Target, a bacterial addiction module protein: MDFKKAKLNPAAVFKTPQEIVSSQELSREQKLEILQQWEQDAMSMEVAEEEGMPGPQPNLVQPIRDALHALNYWPDTEHSSPSKA

Starting design, a 93-residue minibinder: SEEEEMAAAMYEAYRLAMQFLQQHGVRDPEEVREIVRESVKEIKRALKEDPNISPEELYRRVRRTAVRSAYRLNPEKYRELLEELEALEAAEQ

A model of the two together, with the target as the first chain:
Amino acid sequence: MDFKKAKLNPAAVFKTPQEIVSSQELSREQKLEILQQWEQDAMSMEVAEEEGMPGPQPNLVQPIRDALHALNYWPDTEHSSPSKA
Amino acid sequence: SEEEEMAAAMYEAYRLAMQFLQQHGVRDPEEVREIVRESVKEIKRALKEDPNISPEELYRRVRRTAVRSAYRLNPEKYRELLEELEALEAAEQ
């Protein structure tokens, strides 16, 4: 798999965030990089949809955060508690 | 359909522009949210002015607006990014 392509456009390579978690071709660091990019894209699209951008987009923010948690990754803002994803 | 193809091109231009900013260090969530708002407004404006705008021109317009919005929010942090954008634009002409 082309890691550079997967990082730039995760949705073009994977159907679900869990596919990244389950991949045997990616290191943990590579999985985290792809999921973090995907989370940024998803959050950006939520705001674009609020501003009236057309285009059907599934809301993948929570599934992406679930995948990050499956890799035991927690954002810095949650150092004291994993309850904030 | 033609509407679906235009929407996909618009989304891709937007996504590429946001990734350009991210790659250049624009990652503060509150800054990004405001930049996204200004970028979507620019997309709407561009399409109203030229419904047949090319995806590449749309990307460049969104990228310009996004970078200028970042600079407005934090001029010291993003001065070099604005200078890089201006150099890219000069080279693309």

The site is mostly helical, running from target Q36 to E51, and is flanked by target K7 to P10 and by a loop that includes M53 and P54. The binder covers it with two helices. At the start, helix 1 reaches target L8, Q37, S44, M45 and the loop, while helix 2 lies along target V47, A48, E51 and M53. All structures and binding effects here are computational predictions, with no experimental measurements behind them. Mutations are always in the binder, and each variant is compared with the reference, the best design up to that point.

The first variant, R37->S in helix 2, leaves computed binding about the same. The arginine forms a salt bridge with target E51, whereas the serine keeps a hydrogen bond to it, and binder E12 gains one to target N9. The charge pair appears dispensable here, and the starting design remains the reference.

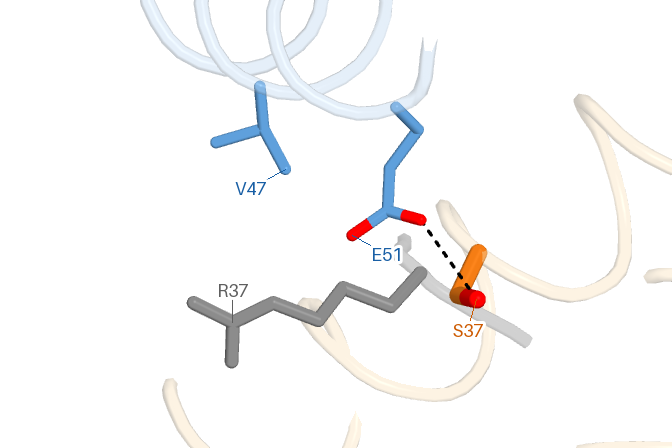
R37->S beside target V47 and E51, with the old side chain in gray, the new one in orange and target residues in blue. The close-ups each come from a single predicted structure, whose polar contacts are dashed; the text goes by what most predictions agree on, which may be fewer bonds.

Pairing Y14->E in helix 1 with V40->A in helix 2 also makes little difference in silico. The tyrosine hydrogen-bonds to target S44 and rests against target S44, M45, A48 and M53; glutamate keeps only the methionine contacts. Alanine at 40 still reaches target A48, E51 and M53, as valine does. The effects cannot be separated, and neither mutation is kept.

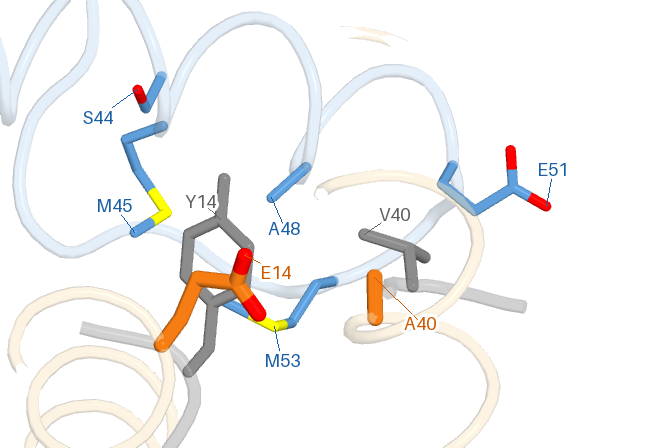
Y14->E and V40->A with target S44, M45, A48, E51 and M53.

Y14->F is predicted to strengthen binding. Removing the hydroxyl gives up the hydrogen bonds to target S44, but the ring retains its packing, and binder Q19 gains a hydrogen bond to target D41. A polar group must shed water to enter an interface, so the hydroxyl may not repay that cost on this largely nonpolar patch. This variant becomes the reference.

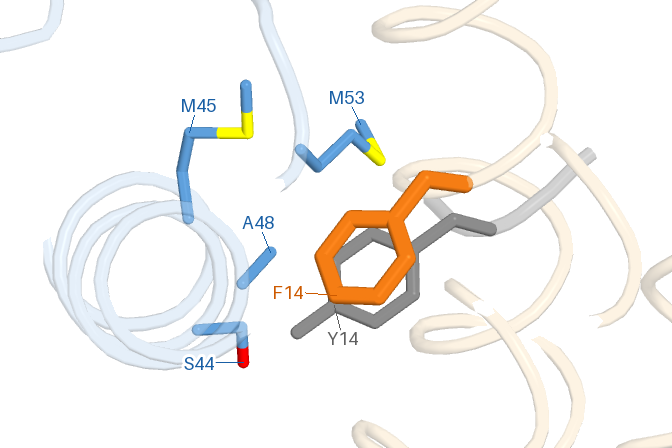
Y14->F among target S44, M45, A48 and M53.

With A7->E, early in helix 1, expected affinity is essentially unchanged. Alanine only grazes target P56, and glutamate does little more, brushing target G55 and P56. The new charge finds no partner at this edge of the site, and A7 stays.

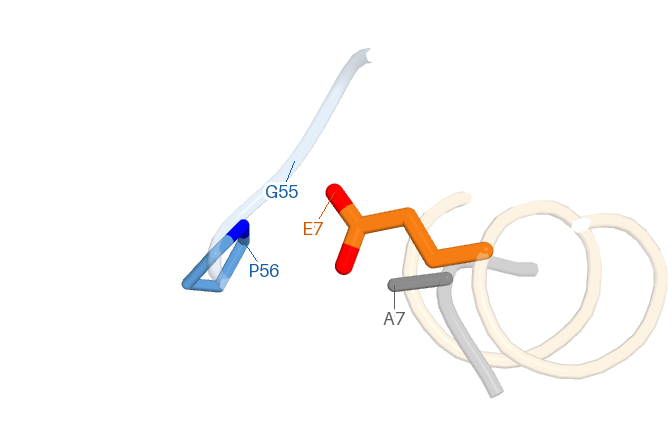
A7->E near target G55 and P56.

The modelled interaction gets stronger with F14->I, which is carried forward. Isoleucine actually touches less of the target, keeping M53 from the patch that phenylalanine covers. Meanwhile, binder Y11 gains a hydrogen bond to the target M53 backbone and trades its contact with target P56 for Q57. The compact side chain may let its neighbour settle against the loop, though the contacts at 14 alone do not explain the gain.

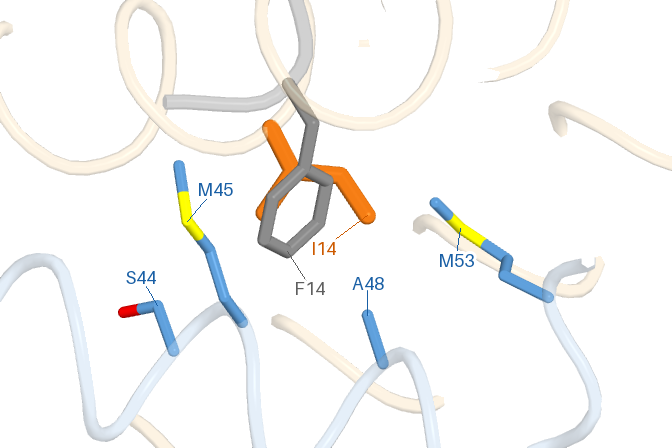
F14->I with target S44, M45, A48 and M53.

V36->H, in helix 2, sends computed binding sharply down. Valine fits against target S44, V47 and A48. Histidine adds a hydrogen bond to the target S44 backbone but loses A48, and binder R33 loses both its packing on target V47 and a salt bridge to target E50. A larger, polar ring probably disturbs the close approach of the helices, so the valine is retained.

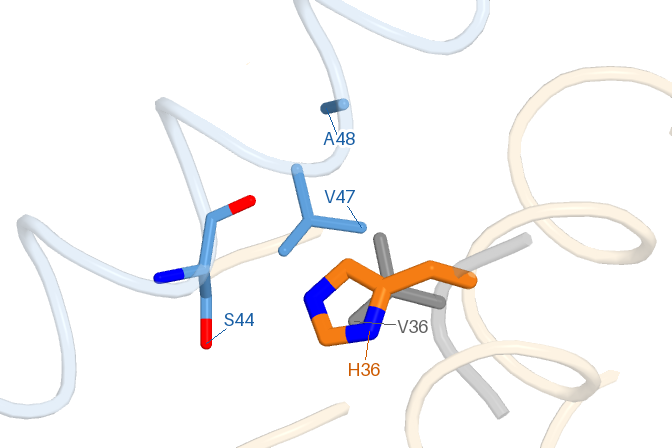
V36->H facing target S44, V47 and A48.

Q19->R, in helix 1, is expected to enhance affinity. Glutamine already touches target Q37 and hydrogen-bonds to target D41 and the L8 backbone. Arginine turns the D41 contact into a salt bridge and hydrogen-bonds to target Q37 and the backbones of both K7 and L8. Its long, positively charged side chain seems well suited to a spot where an acid sits near backbone carbonyls. R19 joins the reference.

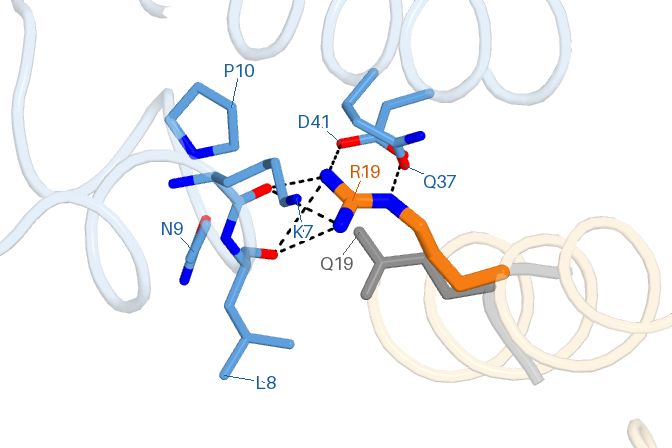
Q19->R with target K7, L8, N9, P10, Q37 and D41.

The variant combining I14->L and R19->Q underperforms in silico and is dropped. Leucine only skims target S44 and A48, where isoleucine sits against S44 in the current model. Glutamine gives up the salt bridge to target D41 and the hydrogen bonds to target K7 and Q37. Undoing the previous gain could account for the decline, so this says little about leucine itself.

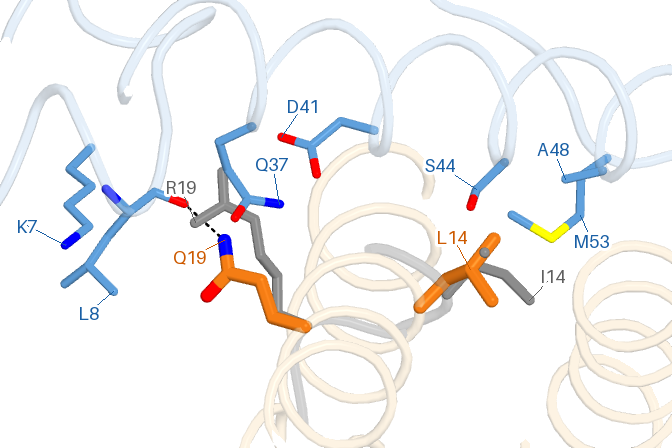
I14->L and R19->Q with target K7, L8, Q37, D41, S44, A48 and M53.

One helical turn from R19, R15->L is predicted to weaken binding greatly. In the reference, R15 also forms a salt bridge with target D41 and a hydrogen bond to the L8 backbone. Leucine still lies against target D41 and M45 but can make neither polar interaction, which suggests that nonpolar bulk is a poor substitute beside this acid. R15 is preserved.

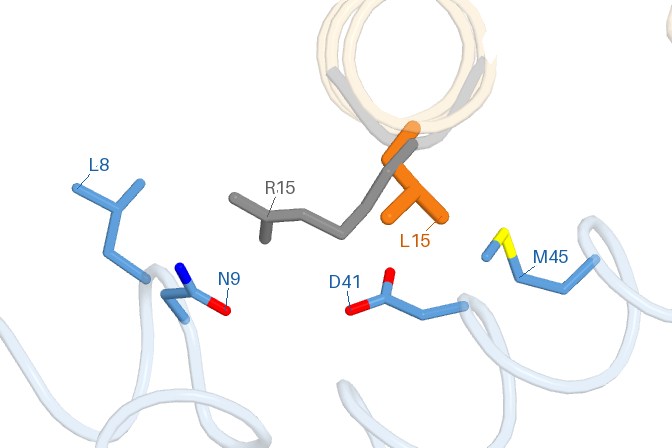
R15->L beside target L8, N9, D41 and M45.

When Y11->F and V36->Y are made together, the modelled interaction gets much weaker. In the reference, Y11 leans on target M45, M53 and Q57, and V36 on target S44, V47 and A48. The variant cannot be placed reliably on the target, so there are no new contacts to interpret. Crowding at 36 would fit the histidine result, but this pair alone cannot assign the blame, and it is discarded.

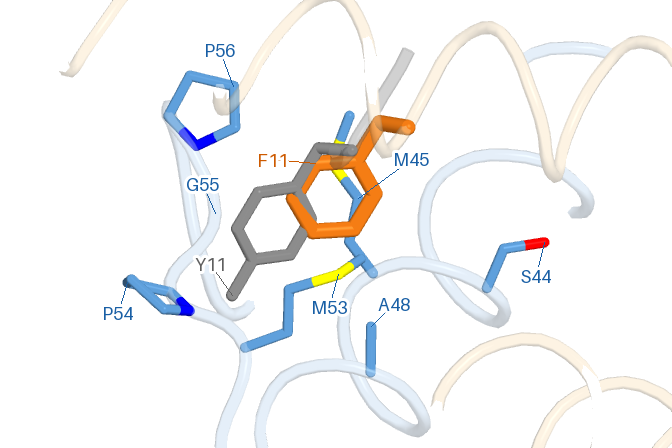
Y11->F with target S44, M45, A48, M53, P54, G55 and P56.

Q22->Y with Q23->N, late in helix 1, outperforms the reference in silico and replaces it. Glutamine at 22 makes only glancing contact with target Q37 and Q40, whereas tyrosine packs against both. The backbones of binder M18 and V26 also gain hydrogen bonds to target Q40. Neither residue at 23 holds a steady contact, making 22 the likelier source of the gain, although both mutations are carried forward together.

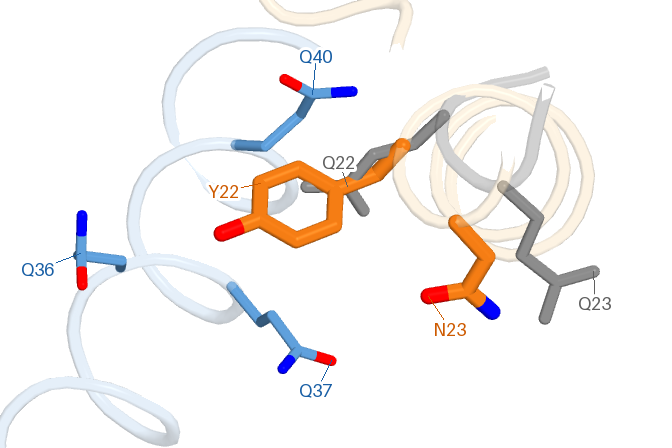
Q22->Y and Q23->N with target Q36, Q37 and Q40.

Computed binding goes down with Y22->Q and P29->Q, and neither is adopted. The restored glutamine again hardly reaches target Q37 and Q40, and the backbone hydrogen bonds to Q40 vanish. In helix 2, proline's contact with target T77 gives way to a faint one between glutamine and target M43. The result is consistent with useful packing at 22, but losing the proline may contribute too.

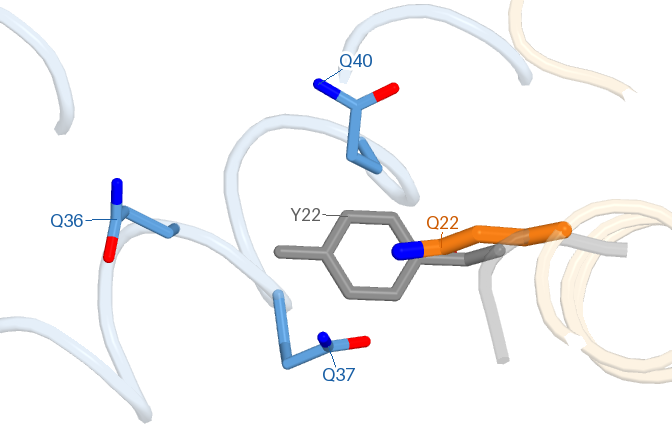
Y22->Q near target Q36, Q37 and Q40.

V32->S, in helix 2, is expected to reduce affinity. Valine makes only light contact with target Q40 and S44, and serine just with Q40, yet the backbone hydrogen bonds from binder M18 and V26 to target Q40 disappear. V32 may matter indirectly, by supporting the binder's shape around that glutamine, and it stays.

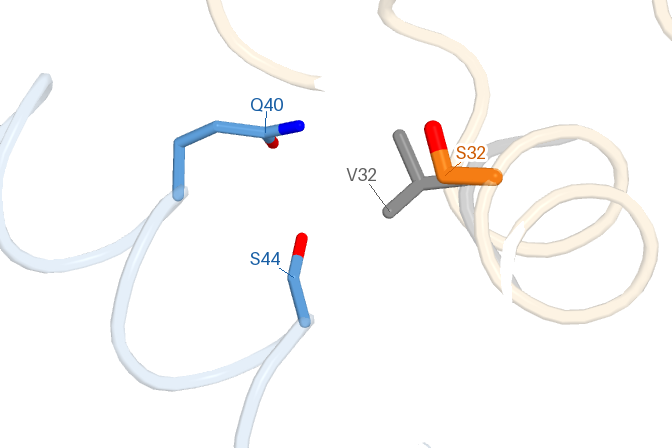
V32->S beside target Q40 and S44.

Y11->F on its own leaves the modelled interaction about as strong as before. Phenylalanine loses the hydrogen bond to the target P54 backbone and the contacts with target A48 and Q57, but packs against target M45, M53 and P54. The ring seems to matter more than the hydroxyl. This points to V36->Y as the likely problem in the earlier pair, although the reference has changed since then. Y11 is kept.

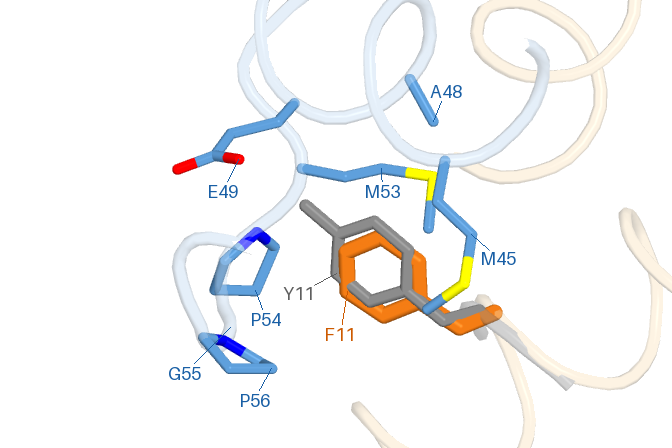
Y11->F with target M45, A48, E49, M53, P54, G55 and P56.

Y22->L has no clear effect on predicted binding. Leucine covers target Q37 and Q40 as tyrosine does, suggesting that the position needs a sizeable hydrophobic surface, which need not be aromatic. The reference keeps its tyrosine.

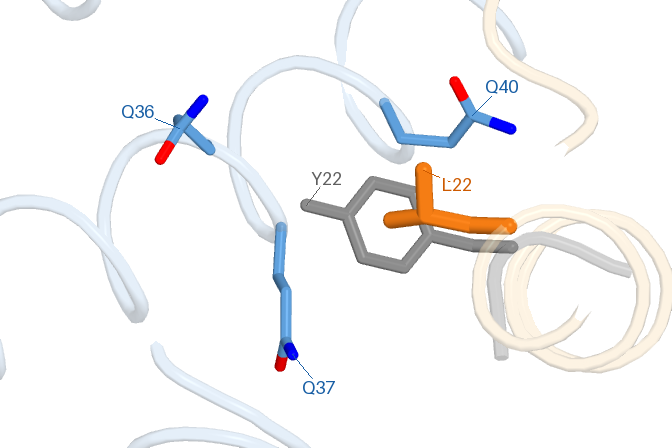
Y22->L with target Q36, Q37 and Q40.

M10->R in helix 1, together with I43->A in helix 2, is predicted to weaken binding. Methionine lies against target M53 and P54, but arginine keeps only M53, and alanine loses the isoleucine's light touch on that same residue. Both mutations take hydrophobic surface away from the loop, so either could be responsible. Neither is retained.

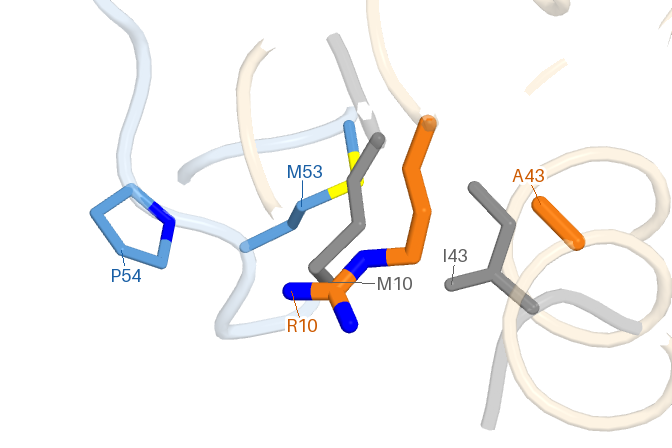
M10->R and I43->A next to target M53 and P54.

The best design overall carries Y14->I, Q19->R, Q22->Y and Q23->N. Its computed binding is far stronger than that of the starting design, and its interface is modelled with confidence.

Final design: SEEEEMAAAMYEAIRLAMRFLYNHGVRDPEEVREIVRESVKEIKRALKEDPNISPEELYRRVRRTAVRSAYRLNPEKYRELLEELEALEAAEQ

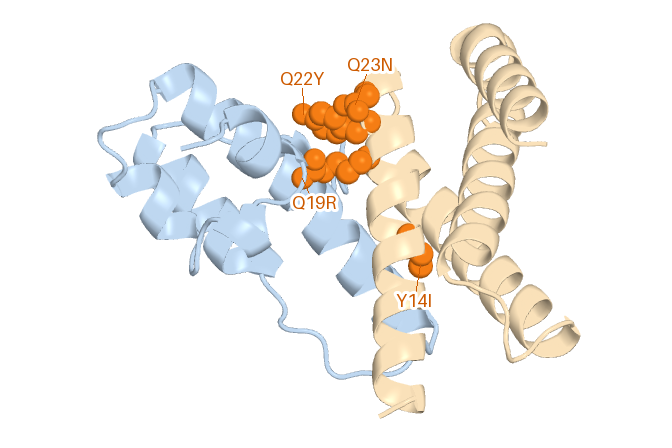
The whole final complex, with the target in pale blue, the binder in pale orange and the side chains that differ from the start as orange spheres.

For this target, the predictions favor arginines at binder positions 15 and 19, where they pair with target D41 and hydrogen-bond to the backbone around target L8. Around target M45, M53 and P54 they favor nonpolar packing, with isoleucine the best residue tried at binder 14, either aromatic tried at 11, and M10 and I43 left in place. Target Q37 and Q40 are best covered by tyrosine or leucine at binder 22, with V32 nearby, and target S44, V47 and A48 by a small hydrophobic residue such as valine at binder 36.

The models argue against bulky rings at binder 36, serine at 32, and giving up the arginine at 15 or 19. They are largely indifferent to an added charge at binder 7 or the loss of the salt bridge between binder R37 and target E51, so the value of a charge appears to depend on where it sits and what else it can reach.